# Side-chain swaps in a minibinder against a SnoaL-like protein

The target was a SnoaL-like domain-containing protein from Actinomycetes.

Target sequence: MNRTDLAQKYIEIWNERDAGRRRSAIDAVLTEDSVYSDPDWEAVEGRDDIDTMIGRAREKFGDLAFSLGEVINERHDLMLFTWRLGRPGEPPVATGYDVVRFEKGSIRRIDGFFV

Starting minibinder sequence: MSEEVKQKAIRLHKEEFERVLNYYKSKGASDEKIELVYRLDRIFGGVLQVFIDDDEEDSLPTRINLLGKEAIKEVDS

Computed backbone of the complex, before any changes:
Amino acid sequence: MNRTDLAQKYIEIWNERDAGRRRSAIDAVLTEDSVYSDPDWEAVEGRDDIDTMIGRAREKFGDLAFSLGEVINERHDLMLFTWRLGRPGEPPVATGYDVVRFEKGSIRRIDGFFV
Amino acid sequence: MSEEVKQKAIRLHKEEFERVLNYYKSKGASDEKIELVYRLDRIFGGVLQVFIDDDEEDSLPTRINLLGKEAIKEVDS
Repeated sequence: MNRTDLAQKYIEIWNERDAGRRRSAIDAVLTEDSVYSDPDWEAVEGRDDIDTMIGRAREKFGDLAFSLGEVINERHDLMLFTWRLGRPGEPPVATGYDVVRFEKGSIRRIDGFFV
Repeated sequence: MSEEVKQKAIRLHKEEFERVLNYYKSKGASDEKIELVYRLDRIFGGVLQVFIDDDEEDSLPTRINLLGKEAIKEVDS
């Protein structure tokens, strides 16, 4: 799976409403010891805690969906991409940027930045 | 990454932000757009900090230029 495909599948984790399918996607995309950080969530460590965090955040998003924007830059094991949050066919209600660090075909760390 | 590389990255980022900011000021951009430029400056400062640990000195100007172009695309969107 190439790195852009991994980033896309990572974004789809946030859109998955079924708890079982979401956990399976987390296991396939993130390393066991992965770390997630953004302005609202200080350093969430590991698949269990990341799954719990996303489940709680889903309650805020309702019918909004994340989409992968553009991959802006890559270097070694880092990738910067933009994302949008919104309803299909409508202007986004939020945008942001993630820096992700890959490890052996999985994502080891995510740092999110909200516009 | 050496302290010299870190200071170069900080300086180059500040110069790029000033260029983007001055561009929008010269166009008479709204206060909302100017505020967005400042927000993107903070965001891309954080992004650059993550990349500094893995960056080589010769890639910094190109990377910072790409962030400036992304800032312009975001403000104009």

All structures and outcomes here came from predictions of the interface, with no affinity measured.

## Helix 2 and the target's C-terminal strands

The first mutant, I43A in binder helix 2, ranked far lower than the starting design. The isoleucine had rested against target F113, F114 and V115, a hydrophobic stretch at the end of the chain. With alanine, the binder could not be placed reliably, which suggested that the starting interface was too fragile to give up that packing.

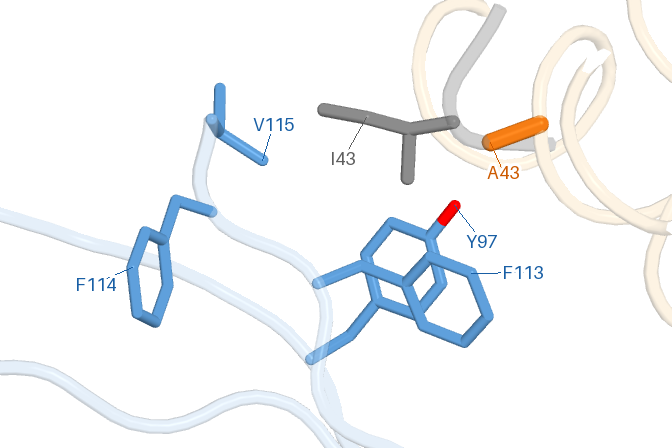
Binder swap I43A beside target Y97, F113, F114 and V115, with the old side chain gray, the new one orange and target residues blue. The close-ups each come from a single predicted structure, whose polar contacts are dashed; the text counts only contacts that most of the models share.

F44Y, at the next binder position, was predicted to be very harmful. The phenylalanine had lain against target Y97, and the mutant had no dependable binding mode. Tyrosine adds only a hydroxyl, so that group may have lacked either room or a hydrogen-bond partner.

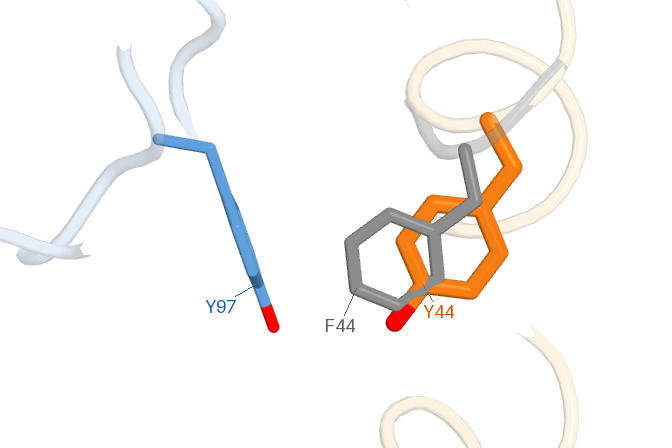
Binder swap F44Y next to target Y97.

With I43V, the modelled interaction became much weaker than that of the starting design, still the incumbent. Valine keeps isoleucine's branching but is a carbon shorter. In this background, even slightly less reach toward target F113, F114 and V115 was apparently enough to leave the docking uncertain.

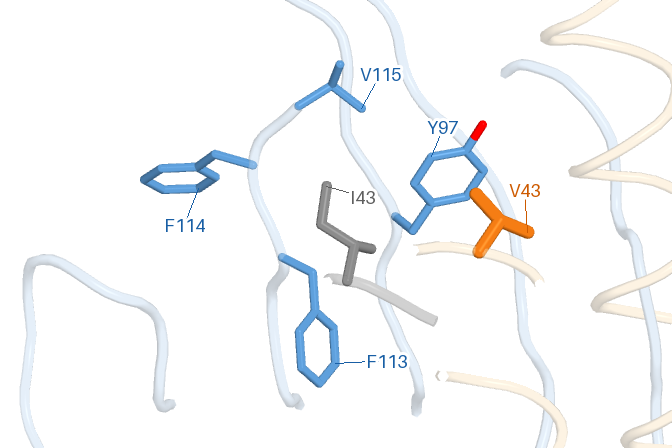
Binder swap I43V laid onto the earlier design's pose, with target Y97, F113, F114 and V115.

## Helices 2 and 3 across the target's strands

Combining G46W and F51S in helix 2 gave a far lower rank. Binder G46 had only grazed target F113, while F51 had sat against target L78, L80 and V99. No trustworthy complex emerged. Tryptophan could have crowded the interface and serine could have left a hydrophobic patch uncovered, but neither swap was tested alone.

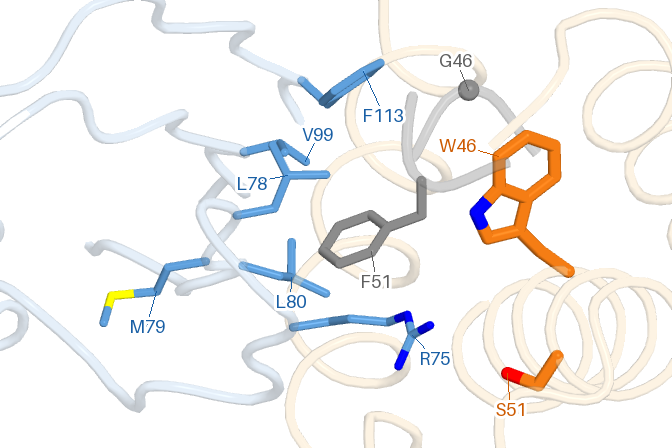
Binder swaps G46W and F51S overlaid on the earlier pose, with target L78, L80, V99 and F113.

In helix 3, L66S made the modelled interaction much weaker. The leucine had leaned on target N73, and the serine mutant found no clear placement. A small polar side chain might seem a natural partner for asparagine, but the surface that leucine covered probably mattered more.

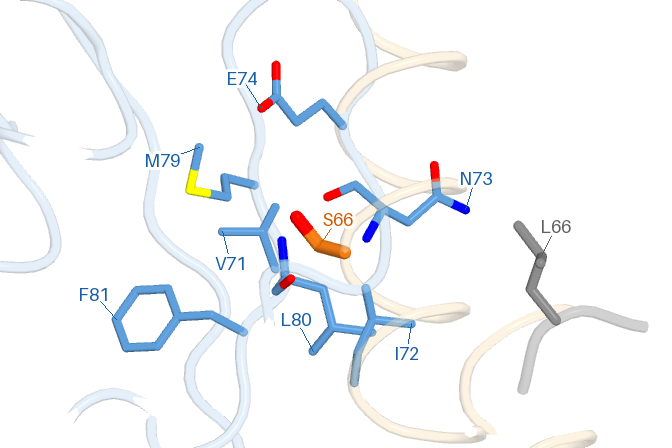
Binder swap L66S on the earlier pose, near target I72, N73 and L80.

Back in helix 2, I43K ranked far below the incumbent. The contacts with target F113, F114 and V115 gave way to an unresolved interface. Burying lysine's charge against those nonpolar residues would likely have cost it its surrounding water with little in return.

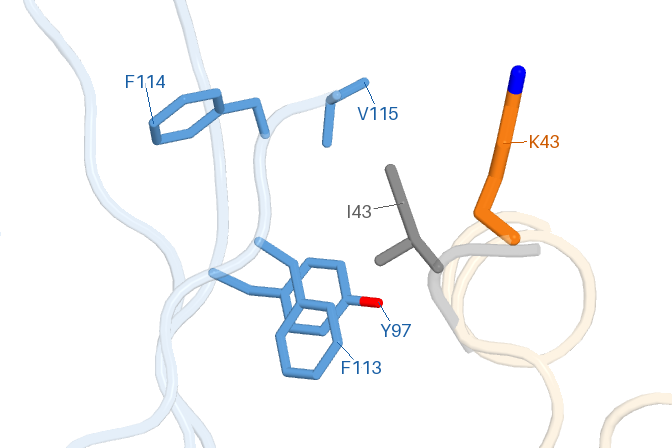
Binder swap I43K with target Y97, F113, F114 and V115.

The helix 3 swap E70Q made the modelled interaction much stronger. Binder E70 had contacted target I72 and Y97 and hydrogen-bonded to that tyrosine, but it also lay near the target's own E70. Glutamine kept the packing and the hydrogen bond without the negative charge, so relief of repulsion was the likely benefit. Binder V50 also gained contact with target D111, and binder E74 with target Y97. This mutant became the incumbent.

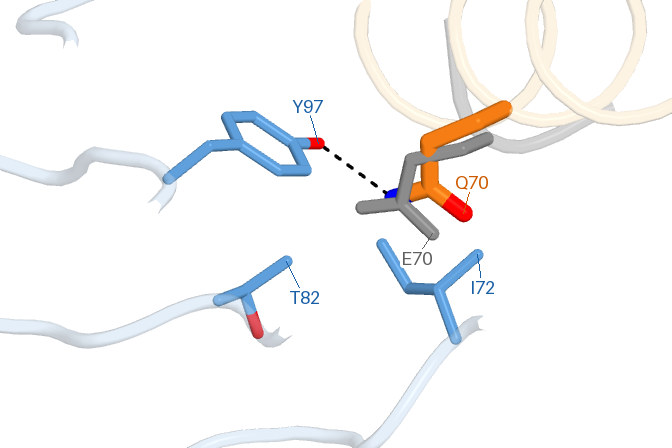
Binder swap E70Q among target I72, T82 and Y97.

Added to that design, F51R in helix 2 and L67E in helix 3 were predicted to be very harmful. Binder F51 had been nestled among target N73, L78, M79 and L80 as well as V99, while L67 just brushed target L80. The mutant could not be docked with confidence, plausibly because both swaps brought charge to a largely hydrophobic surface.

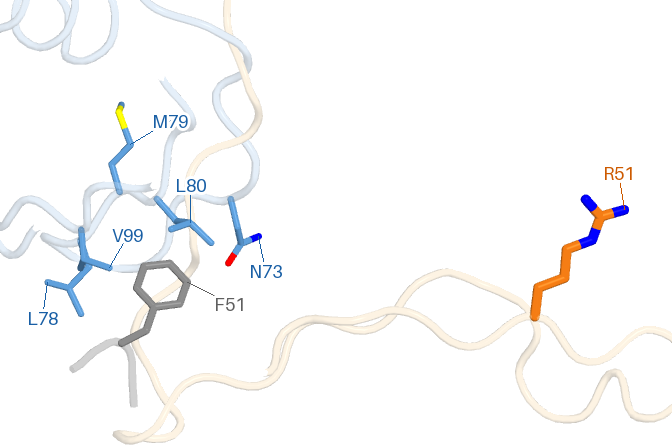
Binder swap F51R superimposed on the earlier pose, with target N73, L78, L80 and V99.

D55Y, in the loop between helices 2 and 3, came with Q70L, and the pair ranked far lower. Binder Y55 still touched target R75 and gained a hydrogen bond to target N73, but the aspartate's salt bridge to R75 was gone. Binder L70 kept target I72 while losing both packing and hydrogen bonding with target Y97.

Elsewhere, binder D54 gained a backbone hydrogen bond to target R75, while binder R63 and E74 lost their packing against target R75 and Y97, respectively. The looser hold on Y97 may have contributed, though the swaps' effects could not be separated.

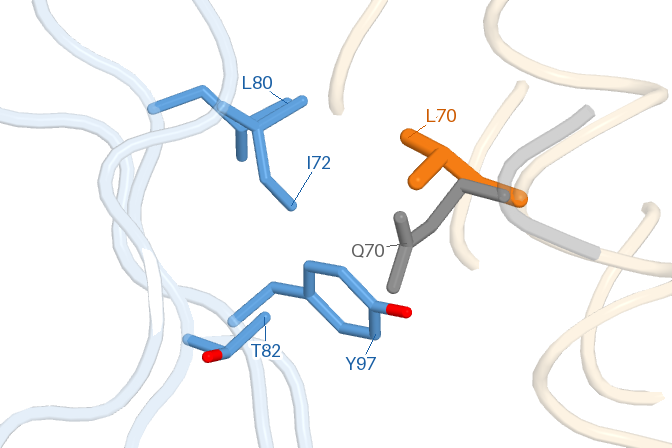
Binder swap Q70L with target I72, L80, T82 and Y97.

## Around target Y97 and R101

I43V, now in the E70Q background, ranked higher and was carried forward. Valine kept target F113 and V115 and exchanged target F114 for Y97. Binder E56 reached target H76, while binder F51 lost target L78 and V99, and binder D55 lost its salt bridge to target R75.

These mixed changes did not clearly explain the gain. The same swap had been very harmful in the starting model, so E70Q may have secured the interface enough for it to settle around a smaller side chain.

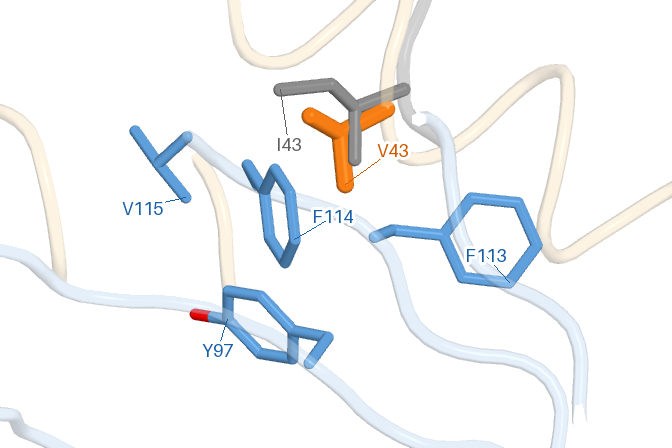
Binder swap I43V beside target Y97, F113, F114 and V115.

The modelled interaction weakened sharply with E74W in binder helix 3. The glutamate had touched target Y97 and hydrogen-bonded to it, whereas tryptophan left the binder without a convincing position. Its large, rigid ring may not have fitted beside the tyrosine.

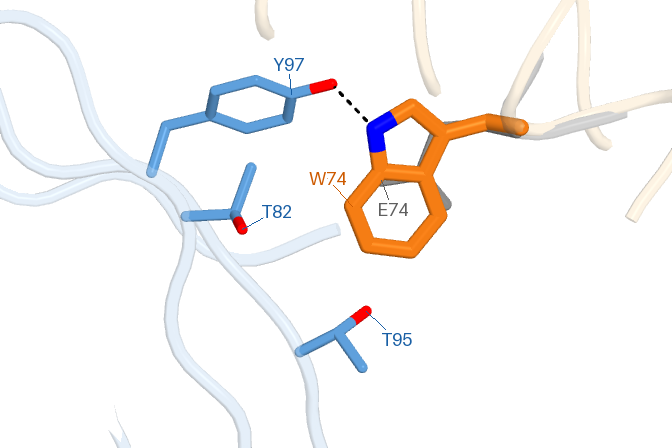
Binder swap E74W near target T82, T95 and Y97.

R42L and D54E, both in helix 2, together ranked far lower. Binder R42 had only skimmed target F114, but D54 had touched target L78 and formed a salt bridge with target R101. Neither replacement held a consistent contact. Binder E56, S59 and R63 also lost interactions with target H76, R75 and N73, respectively. Glutamate preserves aspartate's charge, so any harm from D54E probably came from its extra length and flexibility.

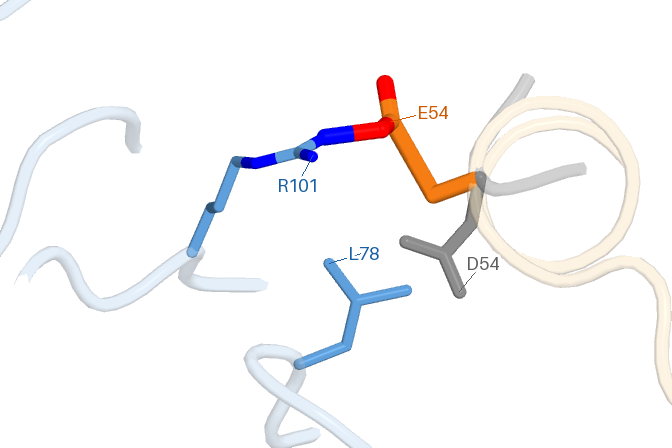
Binder swap D54E with target L78 and R101.

Pairing F44L in helix 2 with E74L in helix 3 was predicted to do considerable harm. Both leucines still met target Y97, and binder F51 regained target L78, but the hydrogen bond from binder position 74 disappeared. Leucine may have matched the tyrosine less well than phenylalanine's flat ring did, although the contacts alone hardly accounted for so large a drop.

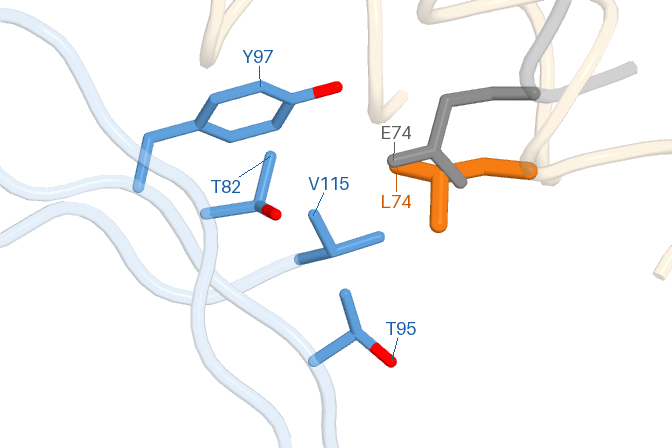
Binder swap E74L alongside target T82, T95, Y97 and V115.

## The patch at target L80, V99 and F113

V47Y in helix 2 ranked far below the incumbent. Valine had fitted against target L80, V99 and F113, and with tyrosine no reliable arrangement was found. The space there was probably too tight for a long aromatic side chain with a polar tip.

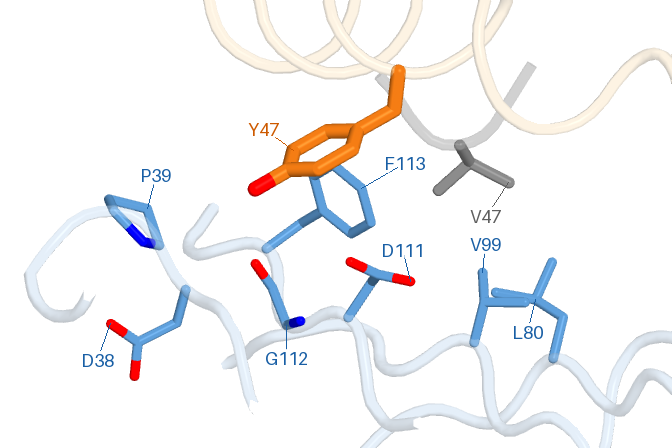
Binder swap V47Y placed on the earlier pose, with target L80, V99, D111 and F113.

At the same position, V47M made the modelled interaction weaker. Methionine kept target L80 and F113 but traded target V99 for Y97, while binder F51 gained target V99 and lost target L80. A flexible hydrophobic chain seemed easier to accommodate than tyrosine, yet a poorer match than compact valine.

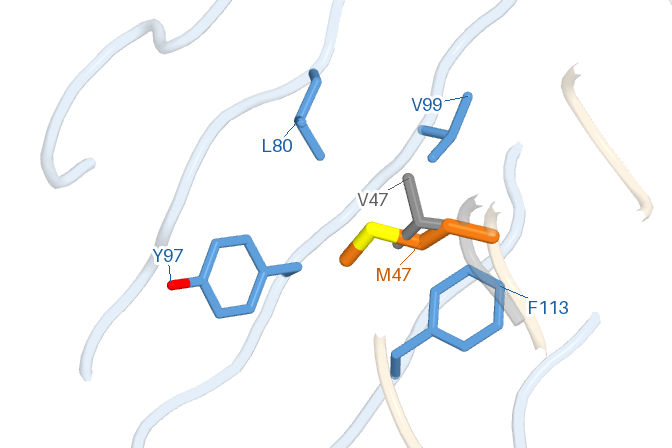
Binder swap V47M among target L80, Y97, V99 and F113.

## The flanks near target N73 and V115

A mutant combining V43A in helix 2 with R63L in helix 3 ranked higher and became the incumbent. Where valine had pressed against target Y97, F113 and V115, alanine only brushed target F113, F114 and V115. Binder L63 replaced arginine's hydrogen bond to target N73 with packing against the same residue. Binder R39 gained contact with target V115, and binder F51 recovered target L78 and V99.

The helices may have seated better overall, but neither swap could be credited alone. Alanine at position 43 was at least tolerated here, unlike in the starting design.

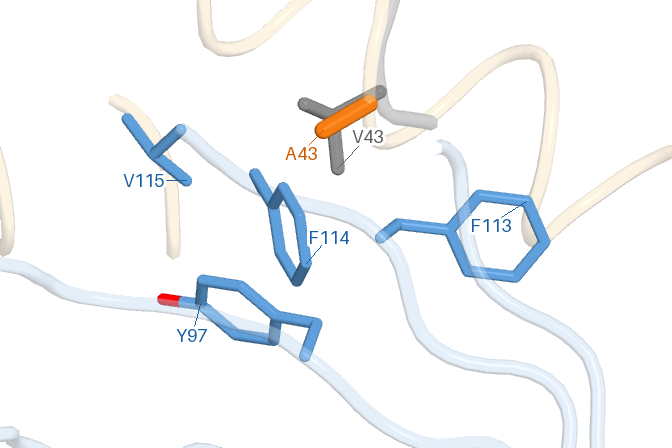
Binder swap V43A with target Y97, F113, F114 and V115.

E74V in binder helix 3 was predicted to be harmless, ranking about level with the incumbent, which was retained. The glutamate had made a salt bridge with target R84, besides packing and hydrogen bonding with target Y97, and valine scarcely reached Y97. Those polar contacts apparently brought little net benefit, perhaps because water competed for them. This also pointed toward F44L in the earlier double-leucine mutant, though the background and the replacement differed.

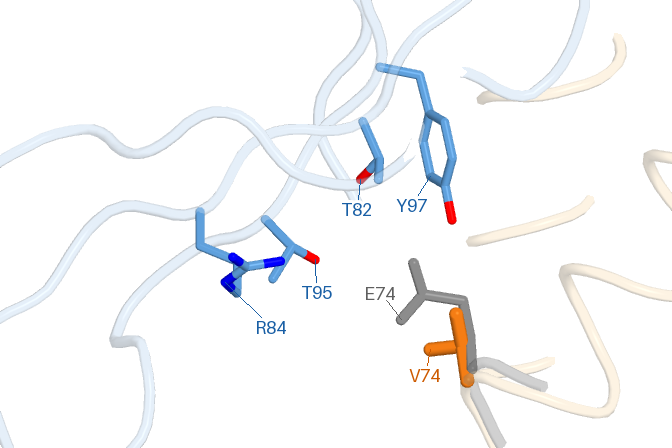
Binder swap E74V near target T82, R84, T95 and Y97.

With L40Y in helix 2 and L66S in helix 3, the modelled interaction became far weaker. The leucines had contacted target V115 and N73, respectively, and the mutant's placement was uncertain. L66S alone had done similar damage to the starting design, so this result said little about L40Y.

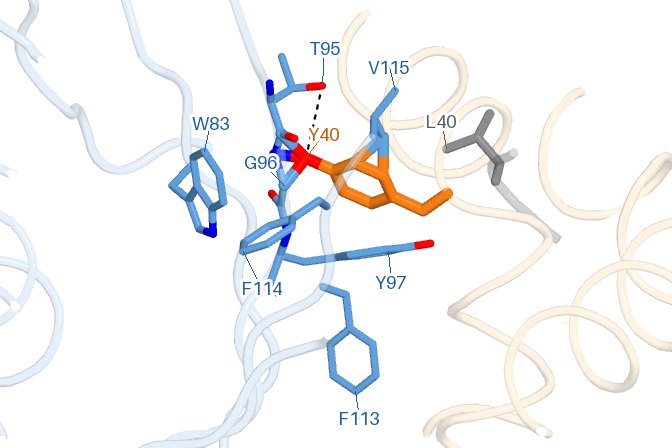
Binder swap L40Y with target T95, Y97, F113 and V115.

The helix 2 pair F44D and D54E ranked much lower. Binder F44 had met target Y97, and binder D54 had engaged target L78 and R101, but the mutant gave no credible complex. Replacing an aromatic ring with a short, charged group probably removed useful packing, and glutamate may have disturbed the salt bridge.

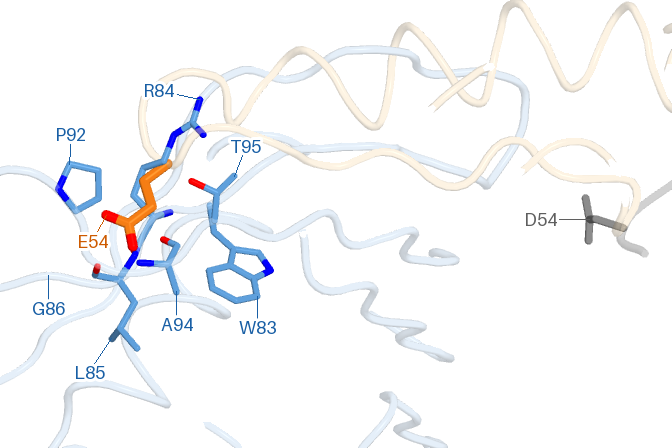
Binder swap D54E laid onto the earlier pose, with target W83, R84, L85 and T95 among the residues drawn.

## The interface as a whole

The best design carried I43A (by way of valine), R63L and E70Q. It ranked far higher than the start, and its interface was predicted with confidence.

Final sequence: MSEEVKQKAIRLHKEEFERVLNYYKSKGASDEKIELVYRLDRAFGGVLQVFIDDDEEDSLPTLINLLGKQAIKEVDS

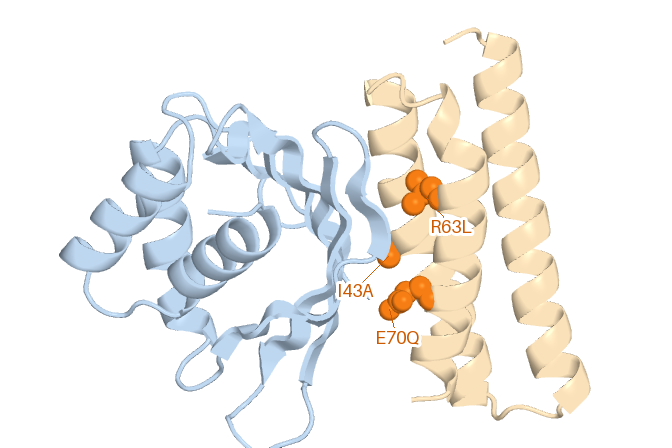
The final complex, with the target pale blue, the binder pale orange and side chains that differ from the start as orange spheres.

The predictions favored a hydrophobic face on binder helix 2, shaped to the target's strands: phenylalanine at 44 against target Y97, compact valine at 47 against target L80, V99 and F113, and phenylalanine at 51 against target L78 and V99. Binder R39, L40 and V50 extended that surface, and binder D54 paired with target R101. The evidence for F51 and D54 came only from double swaps. Binder position 43 suited a nonpolar residue, with smaller ones faring well only in designs that already carried E70Q.

On helix 3, the clearest predicted preference was for glutamine at 70, which could hydrogen-bond to target Y97 without putting a negative charge beside target E70. Leucine at 66 was favored against target N73, joined by leucine at 63 in the best design, while position 74 accepted glutamate or valine.

The predictions argued against bulkier residues at binder position 47, tyrosine at 44, lysine at 43, serine at 66 and tryptophan at 74. Less directly, they also disfavored charge at 44 or 51 and a longer acid at 54.